Binding a GP-PDE domain-containing protein with a minibinder

The surface covered by this binder is a patch of loops, strands and portions of helix, where hydrophobic side chains lie among acidic and basic ones. It belongs to a GP-PDE domain-containing protein from an unclassified Chloroflexota bacterium, and the sequence may represent just one domain.

Target: MLLGGHRGNPAEYPENTLASFRSAIELGVDLIECDVHRSEDGRLPVIHDHLLDRTTNGSGLVRDHTMDELQRFDAGTWKDARFKDERIPSIDEVLALARGKVGVAIEIKNLPLPYSGIEELVVEAVRGAEMMRDVVVISFDHRCIKRIGELEPEILTGVLEASRPVDVLRVMDDADADVFCPHWASIEPQTAAELHAAGKMIGVWTVDDAFSLAWSRALPANAIYTNKPREIRP

Starting binder, 75 residues: MEISEIILKKNPELKPFYEKALEKAVEEYGEDVLSSKKGKLIIVNVPVISNGKSIVLRLKVFKEDGKLVGILVVV

Predicted structure:
């Protein structure tokens, strides 16, 4: 199984920061996973929530700020004062950090209000970094994933799913997706065998304990995403 | 690092199957991909038998700099 650092190494560093991603890379992860929104000025800030309030000293909607405004917020002190110099990264900074070292899973946070043009912005950023084969683009918005694959077929695509679909292959085929990305508890070995027989990968989240790790091995999953890349070993 | 390279590094036993699957895909689809205008890509699922087990390798096959390139998608 491949090891993905979910938002980097959030167990030890502020999530979705360059320090978090550097730590995950140093720990020998196969992929780093990050979350993107669209800024007011059409840039791609790396942050999980639609609000600034939980992981920064700012408040309000990420989408209502320019990238320059977003990068002035302290994105580290909420975790620990020693991280006071951490900032909201751009996707370009995350791609530059990962290039030649690890793969990147980019989650597009396109719900509940889809960002106009975010698919093109993500494809342009990945092309500009020359990392089309280093990246998997994932989302809970399966329509967004279908569009990513149409815009750039060389980029791997994954559909995130928290429910147990009646027909998982239909979900995959409707999005033309390469990877099924379920919650670890929402998939069983029979469904995994069906996906593998159809040539689909499985990346499960969030694998943070011994039980979820053992379950992921039994499927088997192709990749796991964890908040604890130091402790969780595939 | 390319995700297909990470997969093959973690699963070195797949490398000879990947090479055979790419050869089969090139032989079967190579003319269609090479004759296409820029950006045509074919996705192929190649069944490979190893030690009595059938494994399906998913490849993305496309033209790059006048050559056929294959990306491994599944293990």
């Amino acid at each position: 199984m491949l090891l993905g650092g979910h938002r980097g190494n959030p167990a030890e560093y502020p999530e979705n920061t360059l320090a978090s991603f550097r730590s995950a890379i140093e720990l020998g992860v196969d992929l780093i996973e990050c979350d993107v929104h669209r800024s007011e000025d059409g840039r791609l800030p790396v942050i999980h929530d639609h609000l600034l309030d939980r992981t920064t000293n700012g408040s309000g909607l990420v989408r209502d700020h320019t990238m320059d405004e977003l990068q002035r917020f302290d994105a580290g002190t909420w975790k620990d004062a020693r991280f006071k110099d951490e900032r909201i990264p751009s996707i370009d900074e995350v791609l530059a950090l990962a290039r030649g070292k690890v793969g990147v899973a980019i989650e597009i946070k396109n719900l509940p209000l889809p960002y106009s043009g975010i698919e093109e912005l993500v494809v342009e950023a990945v092309r500009g970094a020359e990392m089309m084969r280093d990246v998997v683009v994932i989302s809970f918005d399966h329509r967004c994933i279908k569009r990513i694959g149409e815009l750039e077929p060389e980029i791997l695509t994954g559909v995130l799913e928290a429910s147990r679909p009646v027909d998982v292959l239909r979900v995959m085929d409707d999005a033309d997706a390469d990877v099924f990305c379920p919650h670890w508890a929402s998939i069983e070995p029979q469904t995994a065998a069906e996906l593998h027989a159809a040539g689909k990968m499985i990346g499960v989240w969030t694998v943070d304990d011994a039980f979820s790790l053992a379950w992921s091995r039994a499927l088997p999953a192709n990749a796991i995403y964890t908040n604890k890349p130091r402790e969780i070993r595939p | 690092m390319e995700i297909s390279e990470i997969i093959l590094k973690k699963n070195p036993e797949l490398k000879p199957f990947y090479e055979k699957a790419l050869e089969k895909a090139v032989e079967e689809y190579g003319e269609d991909v090479l004759s296409s205008k820029k950006g045509k890509l074919i996705i192929v699922n190649v069944p490979v038998i190893s030690n009595g087990k059938s494994i399906v390798l998913r490849l993305k096959v496309f033209k790059e700099d006048g050559k056929l390139v294959g990306i491994l998608v599944v293990v």

All structures here are modeled, and every statement about binding is a prediction drawn from them, not a measurement. A script chooses the mutations, and each trial is made on and compared with the baseline, the best design so far. Mutations are always in the binder.

1. Problem: What does F62Q, in the binder's second strand, do to binding? Solution: The design is predicted to bind far worse. Phe62 rests against the target's Arg133 and Glu154, whereas with glutamine the model finds no reliable placement for the binder. The aromatic ring probably covers the nonpolar stems of those charged side chains in a way that a flexible amide cannot. Phe62 stays.

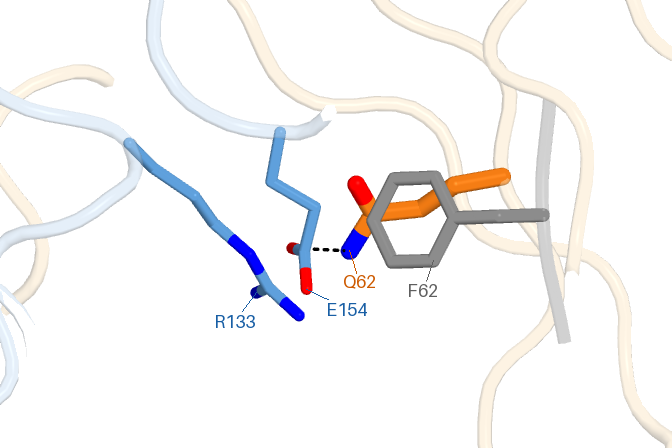
F62Q beside the target's Arg133 and Glu154, with the old side chain in gray, the new one in orange and target residues in blue. Each close-up shows one of several predicted models, with close polar atoms joined by dashes; the text goes by what most predictions agree on, which may be fewer bonds.

2. Problem: How does S4T, in the first helix, fare? Solution: The mutation is predicted to be helpful and enters the baseline. Neither serine nor threonine keeps a contact with the target. Elsewhere, the binder's Lys10 settles against Asp30, Val69 against Arg133 and Ile71 against Glu154, while Ile7 leaves the target's Leu2. The extra methyl group may act indirectly by adjusting how the binder sits.

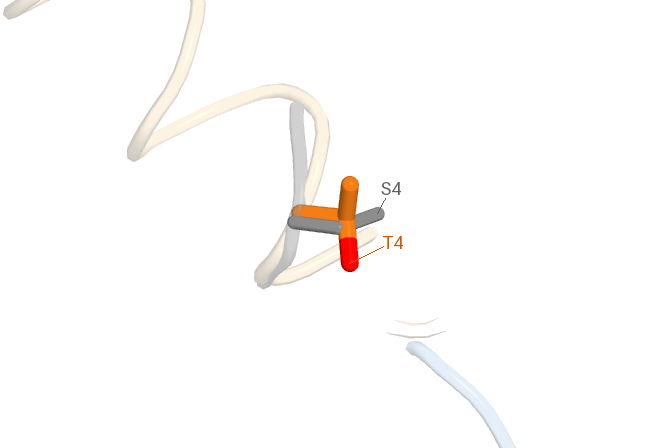
S4T, with no target residue near enough to draw.

3. Problem: What follows from I42P, in a binder loop? Solution: The design is more likely to bind, by the model, so Pro42 is carried forward. Neither residue holds a contact with the target, leaving the gain unexplained by contacts. Proline restricts the backbone and might steady this loop, where neighboring Leu41 meets the target's Pro153 and Glu154.

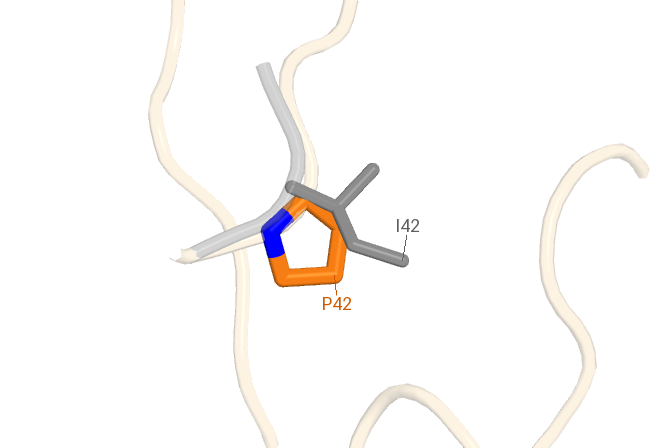
I42P, with no target residue within drawing range.

4. Problem: Does I55W, in the second strand, alter the prediction? Solution: Predicted binding is about the same. Ile55 has no lasting contact, and the larger tryptophan only grazes the target's His196. This position seems to have room for bulk but little to offer it. The baseline keeps isoleucine.

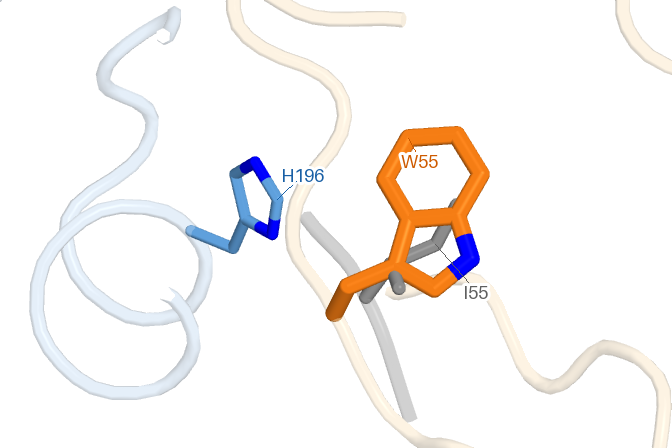
I55W and the target's His196.

5. Problem: What happens with K63I, farther along that strand? Solution: The mutation is predicted to be harmless but no improvement, and it is not kept. Neither the charged lysine nor the hydrophobic isoleucine engages the target. Neighboring side chains on a strand point in opposite directions, so position 63 probably faces away from the surface that Phe62 covers.

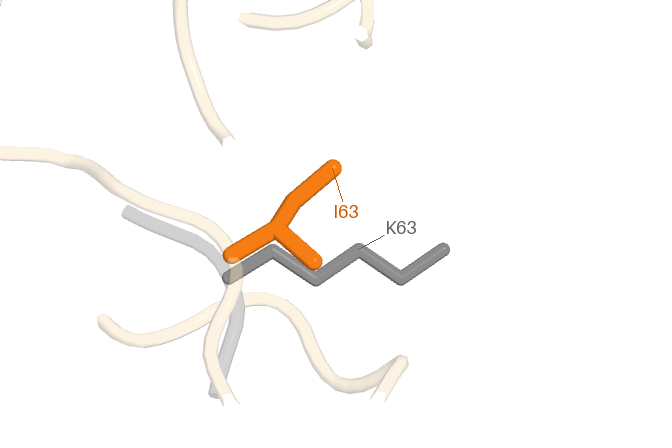
K63I, with no target residue close enough to show.

6. Problem: How does the design respond to K60L, also in the second strand? Solution: It is far less likely to bind, by the model. The binder's Lys60 forms a salt bridge with the target's Asp178, and the leucine variant yields no dependable pose. Leucine is shorter and uncharged, so the likely cost is an acidic group left without this partner. Lysine is retained.

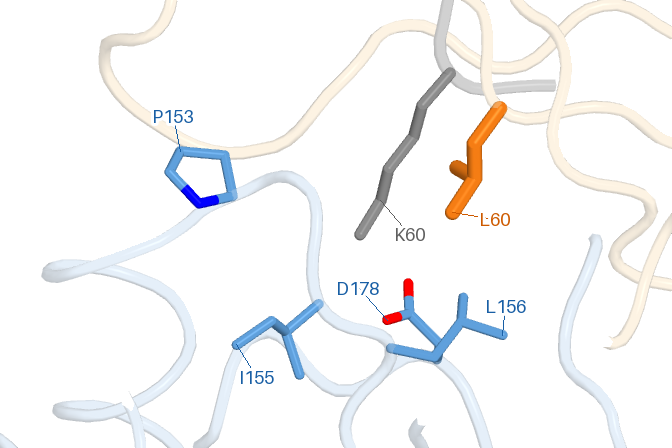
K60L with the target's Pro153, Ile155, Leu156 and Asp178.

7. Problem: What is the effect of V56I, in the same strand? Solution: The prediction hardly moves. Val56 brushes the target's His196 and Ala197, while isoleucine makes no persistent contact. Both are branched hydrophobic residues suited to a strand, and such a light touch appears to count for little. Val56 remains.

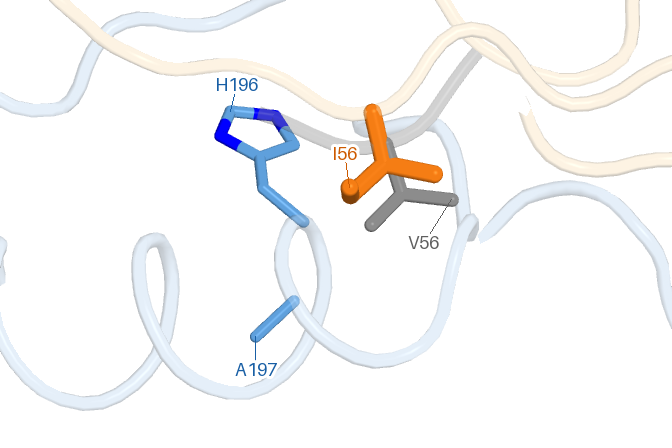
V56I near the target's His196 and Ala197.

8. Problem: How does I3T, in the first helix, turn out? Solution: The design is predicted to bind much more weakly, and the mutation is dropped. Ile3 nestles among the target's Leu31, Asp134, Val135, Val136 and Leu156, and its backbone hydrogen-bonds to that of Arg133. With threonine, the model cannot place the binder with confidence. A smaller side chain bearing a hydroxyl probably fills this largely hydrophobic pocket poorly.

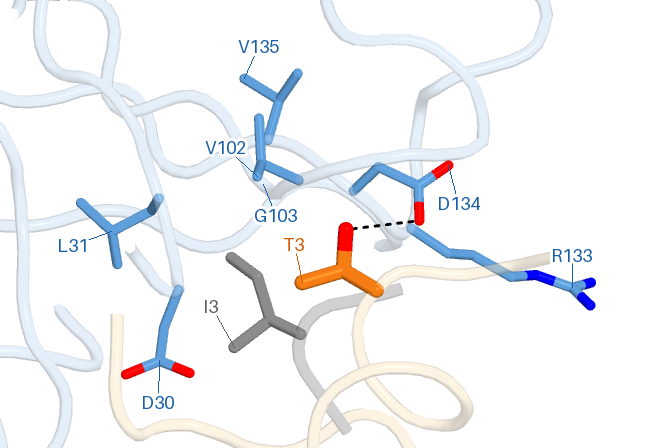
I3T among target residues including Leu31, Arg133, Asp134 and Val135.

9. Problem: What does K40R, in a binder loop, change? Solution: Predicted binding is essentially unchanged, and the baseline keeps Lys40. Lysine and arginine each form a salt bridge with the target's Asp176. Either shape seems able to deliver a positive charge to this acidic residue.

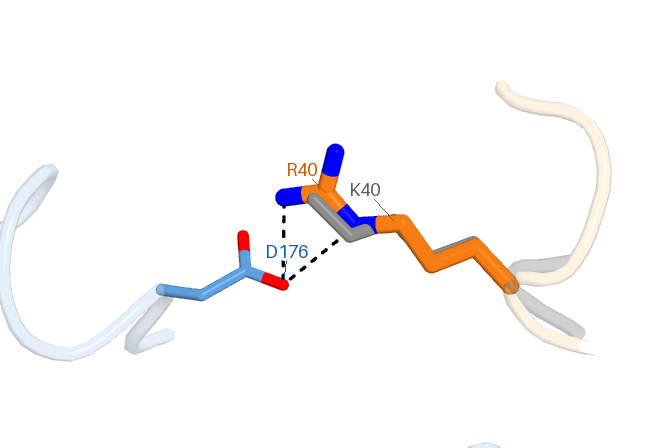
K40R and the target's Asp176.

10. Problem: What comes of V73R and V74W together, near the binder's C-terminus? Solution: The pair is predicted to bind worse and is set aside. Val73 lies against the target's Asp178, and arginine keeps that contact while adding a salt bridge. Val74 just reaches Met201, whereas tryptophan spreads over the target's His196, Met201 and Asn222. These added contacts do not explain the decline. Crowding or the cost of burying charge may outweigh them, but this trial cannot separate the two mutations.

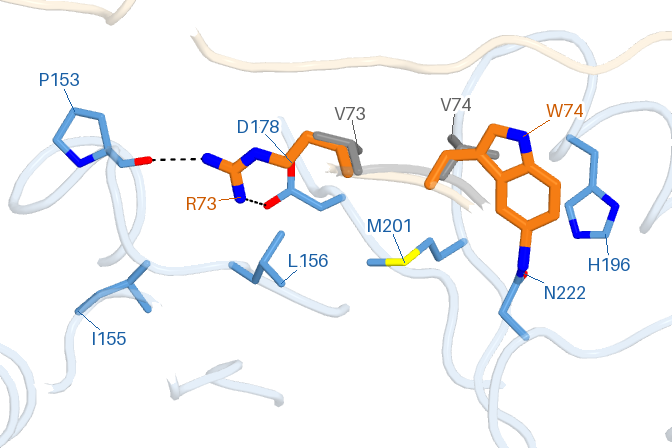
V73R and V74W with target residues including Asp178, His196, Met201 and Asn222.

11. Problem: Does R58K, in the second strand, make a difference? Solution: The design is about as likely to bind as the baseline, by the model. Both side chains lie against the target's Gly199 and sit near the like charge of its Lys200. The swap preserves the contact and the possible repulsion alike, which fits the neutral result. Arg58 stays.

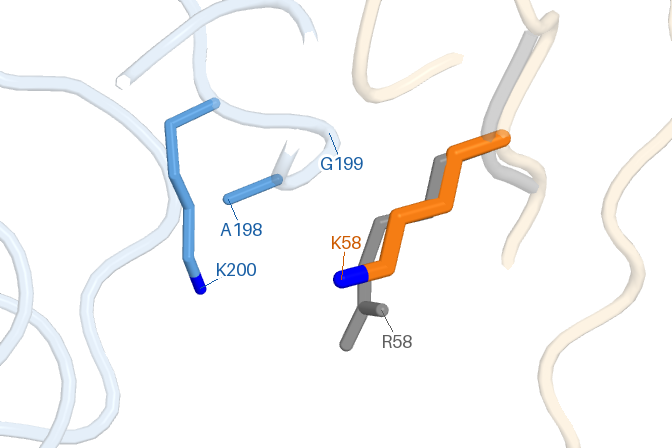
R58K beside the target's Ala198, Gly199 and Lys200.

12. Problem: How do E2S, at the N-terminus, and I71V, in the third strand, fare together? Solution: The design is predicted to bind more weakly, and neither is kept. Ser2 still touches the target's Arg133 but lacks the salt bridge of Glu2, and a backbone hydrogen bond to Asp134 replaces a close approach of like charges. Ile71 reaches Arg133, Glu154 and Leu156, but the shorter valine reaches only Leu156. The binder's Met1 also loses its hold on Val102 and its hydrogen bond to Asp134. A looser grip around Arg133 is a plausible cause, though either mutation could be responsible.

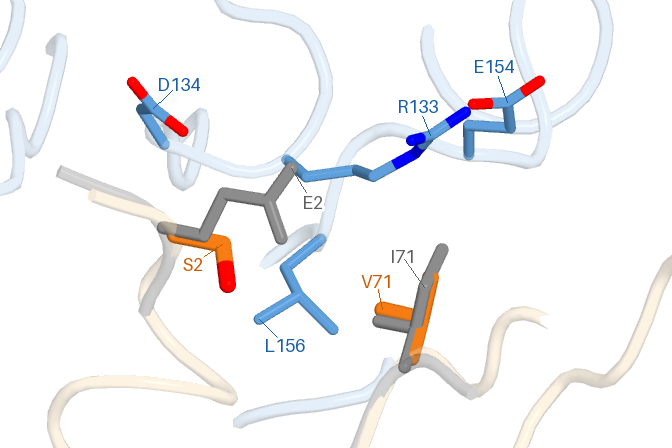
E2S and I71V with the target's Arg133, Asp134, Glu154 and Leu156.

13. Problem: What results from L72G and V74A, both in the C-terminal loop? Solution: The pair is predicted to bind more tightly, and both mutations join the baseline. Leu72 skims the target's Leu156, and glycine skims Leu156 and Met201. Ala74 rests on Gly199, where valine only brushed Met201. Meanwhile the binder's Arg58 gains a salt bridge with Asp178, and Val73 loses contact with that aspartate. Smaller residues may let the tail settle differently and give Arg58 access, but neither mutation can be credited alone.

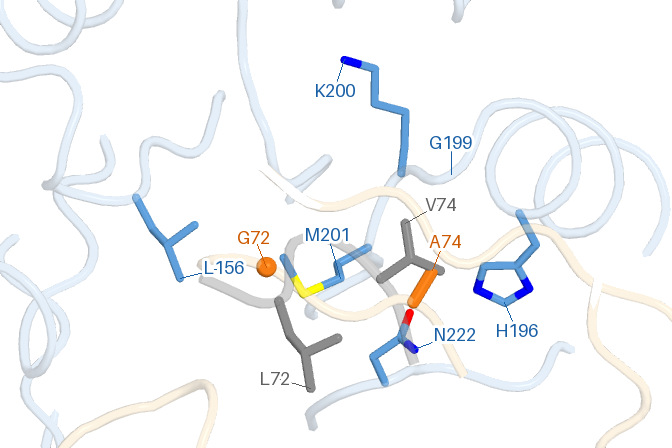
L72G and V74A with target residues including Leu156, Gly199 and Met201.

14. Problem: What does V73K do in this loop? Solution: The mutation is predicted to be very harmful, so valine stays. Val73 lightly touches the target's Met201. Lysine makes only glancing contact with Gly199, Lys200 and Met201, and the binder's Arg58 loses its salt bridge with Asp178. A long, positive side chain may be awkward so near the target's Lys200, a reading consistent with the decline when arginine occupies this position in trial 10.

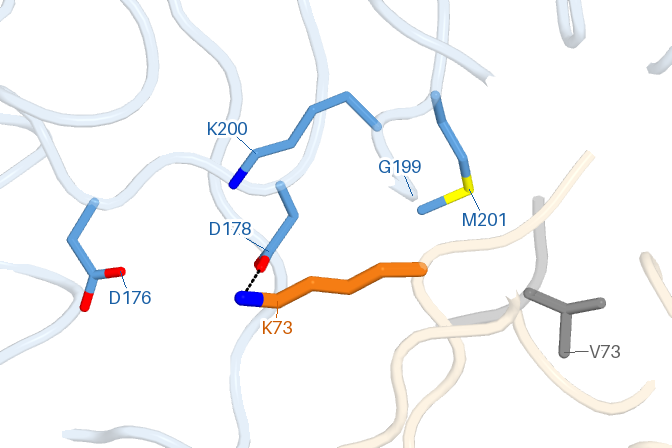
V73K with target residues including Asp178, Gly199, Lys200 and Met201.

15. Problem: How does I55W behave on the present baseline? Solution: Predicted binding stays roughly level, and the mutation is not adopted. Tryptophan now lies properly against the target's His196, where isoleucine has no stable contact. Even this fuller contact brings no clear gain, suggesting that His196 contributes little from this position.

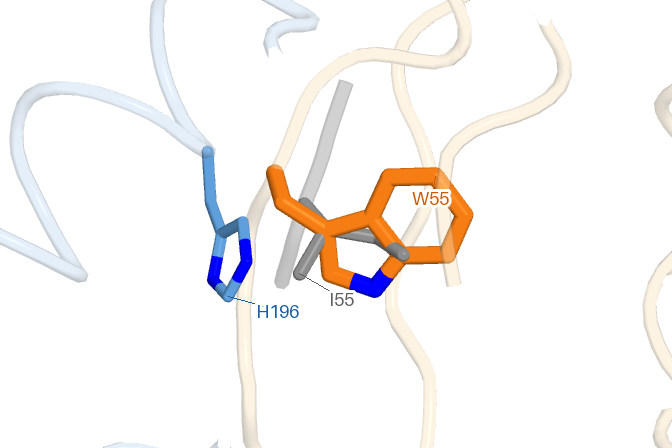
I55W next to the target's His196.

16. Problem: What happens when I55W and V73K are combined? Solution: The design is predicted to bind far worse, and the baseline stands. Trp55 again reaches the target's His196, which isoleucine does not, and Lys73 grazes Gly199, Lys200 and Met201, where valine grazes only Met201. Trials 14 and 15 test each mutation alone on this baseline and point to the lysine as the cause. Loss of the Arg58 salt bridge does not show up here, so that loss may not be the whole explanation.

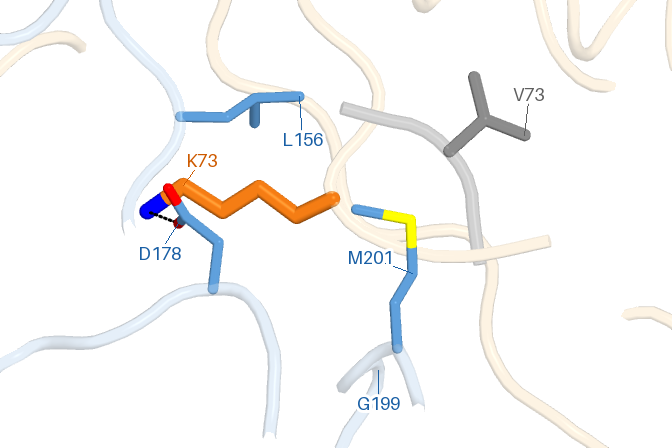
V73K, with the old binder laid onto the new pose, near the target's Leu156, Asp178, Gly199 and Met201.

The best design overall comes from trial 13 and carries S4T, I42P, L72G and V74A. It is predicted to bind far better than the starting binder, with a confidently modeled interface.

Final binder: MEITEIILKKNPELKPFYEKALEKAVEEYGEDVLSSKKGKLPIVNVPVISNGKSIVLRLKVFKEDGKLVGIGVAV

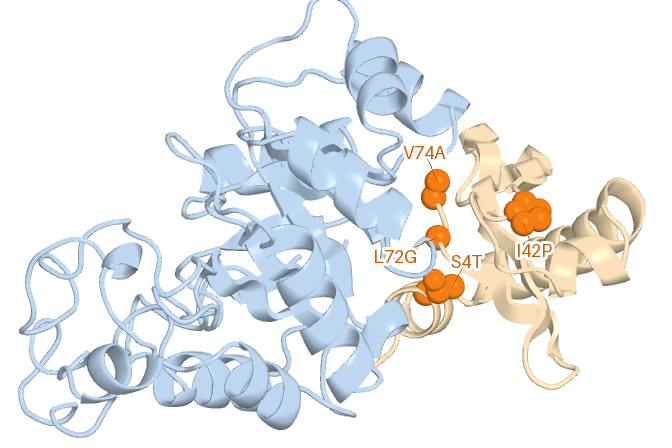
The whole final complex, with the target in pale blue, the binder in pale orange and side chains that differ from the start as orange spheres.

For this target, the predictions favor a hydrophobic side chain like Ile3 in the pocket lined by Leu31, Val135, Val136 and Leu156, an aromatic ring like Phe62 across Arg133 and Glu154, and a positive charge like Lys60 at Asp178. Around these, the best model pairs the binder's Glu2 and Glu64 with Arg133, Lys10 with Asp30, Lys37 with Glu154, Lys40 with Asp176 and Arg58 with Asp178. Lysine and arginine appear interchangeable at binder positions 40 and 58 in the baselines tested, and the mutations tried at 55, 56 and 63 matter little.

The predictions also favor threonine at binder position 4 and proline at 42, both apparently acting indirectly, and the small pair Gly72 and Ala74 beside an uncharged Val73. They weigh against polar replacements like those tried at 3 and 62, removing the charge at 60, shortening Glu2 and Ile71 together, and placing lysine at 73 or the bulky arginine and tryptophan pair at 73 and 74.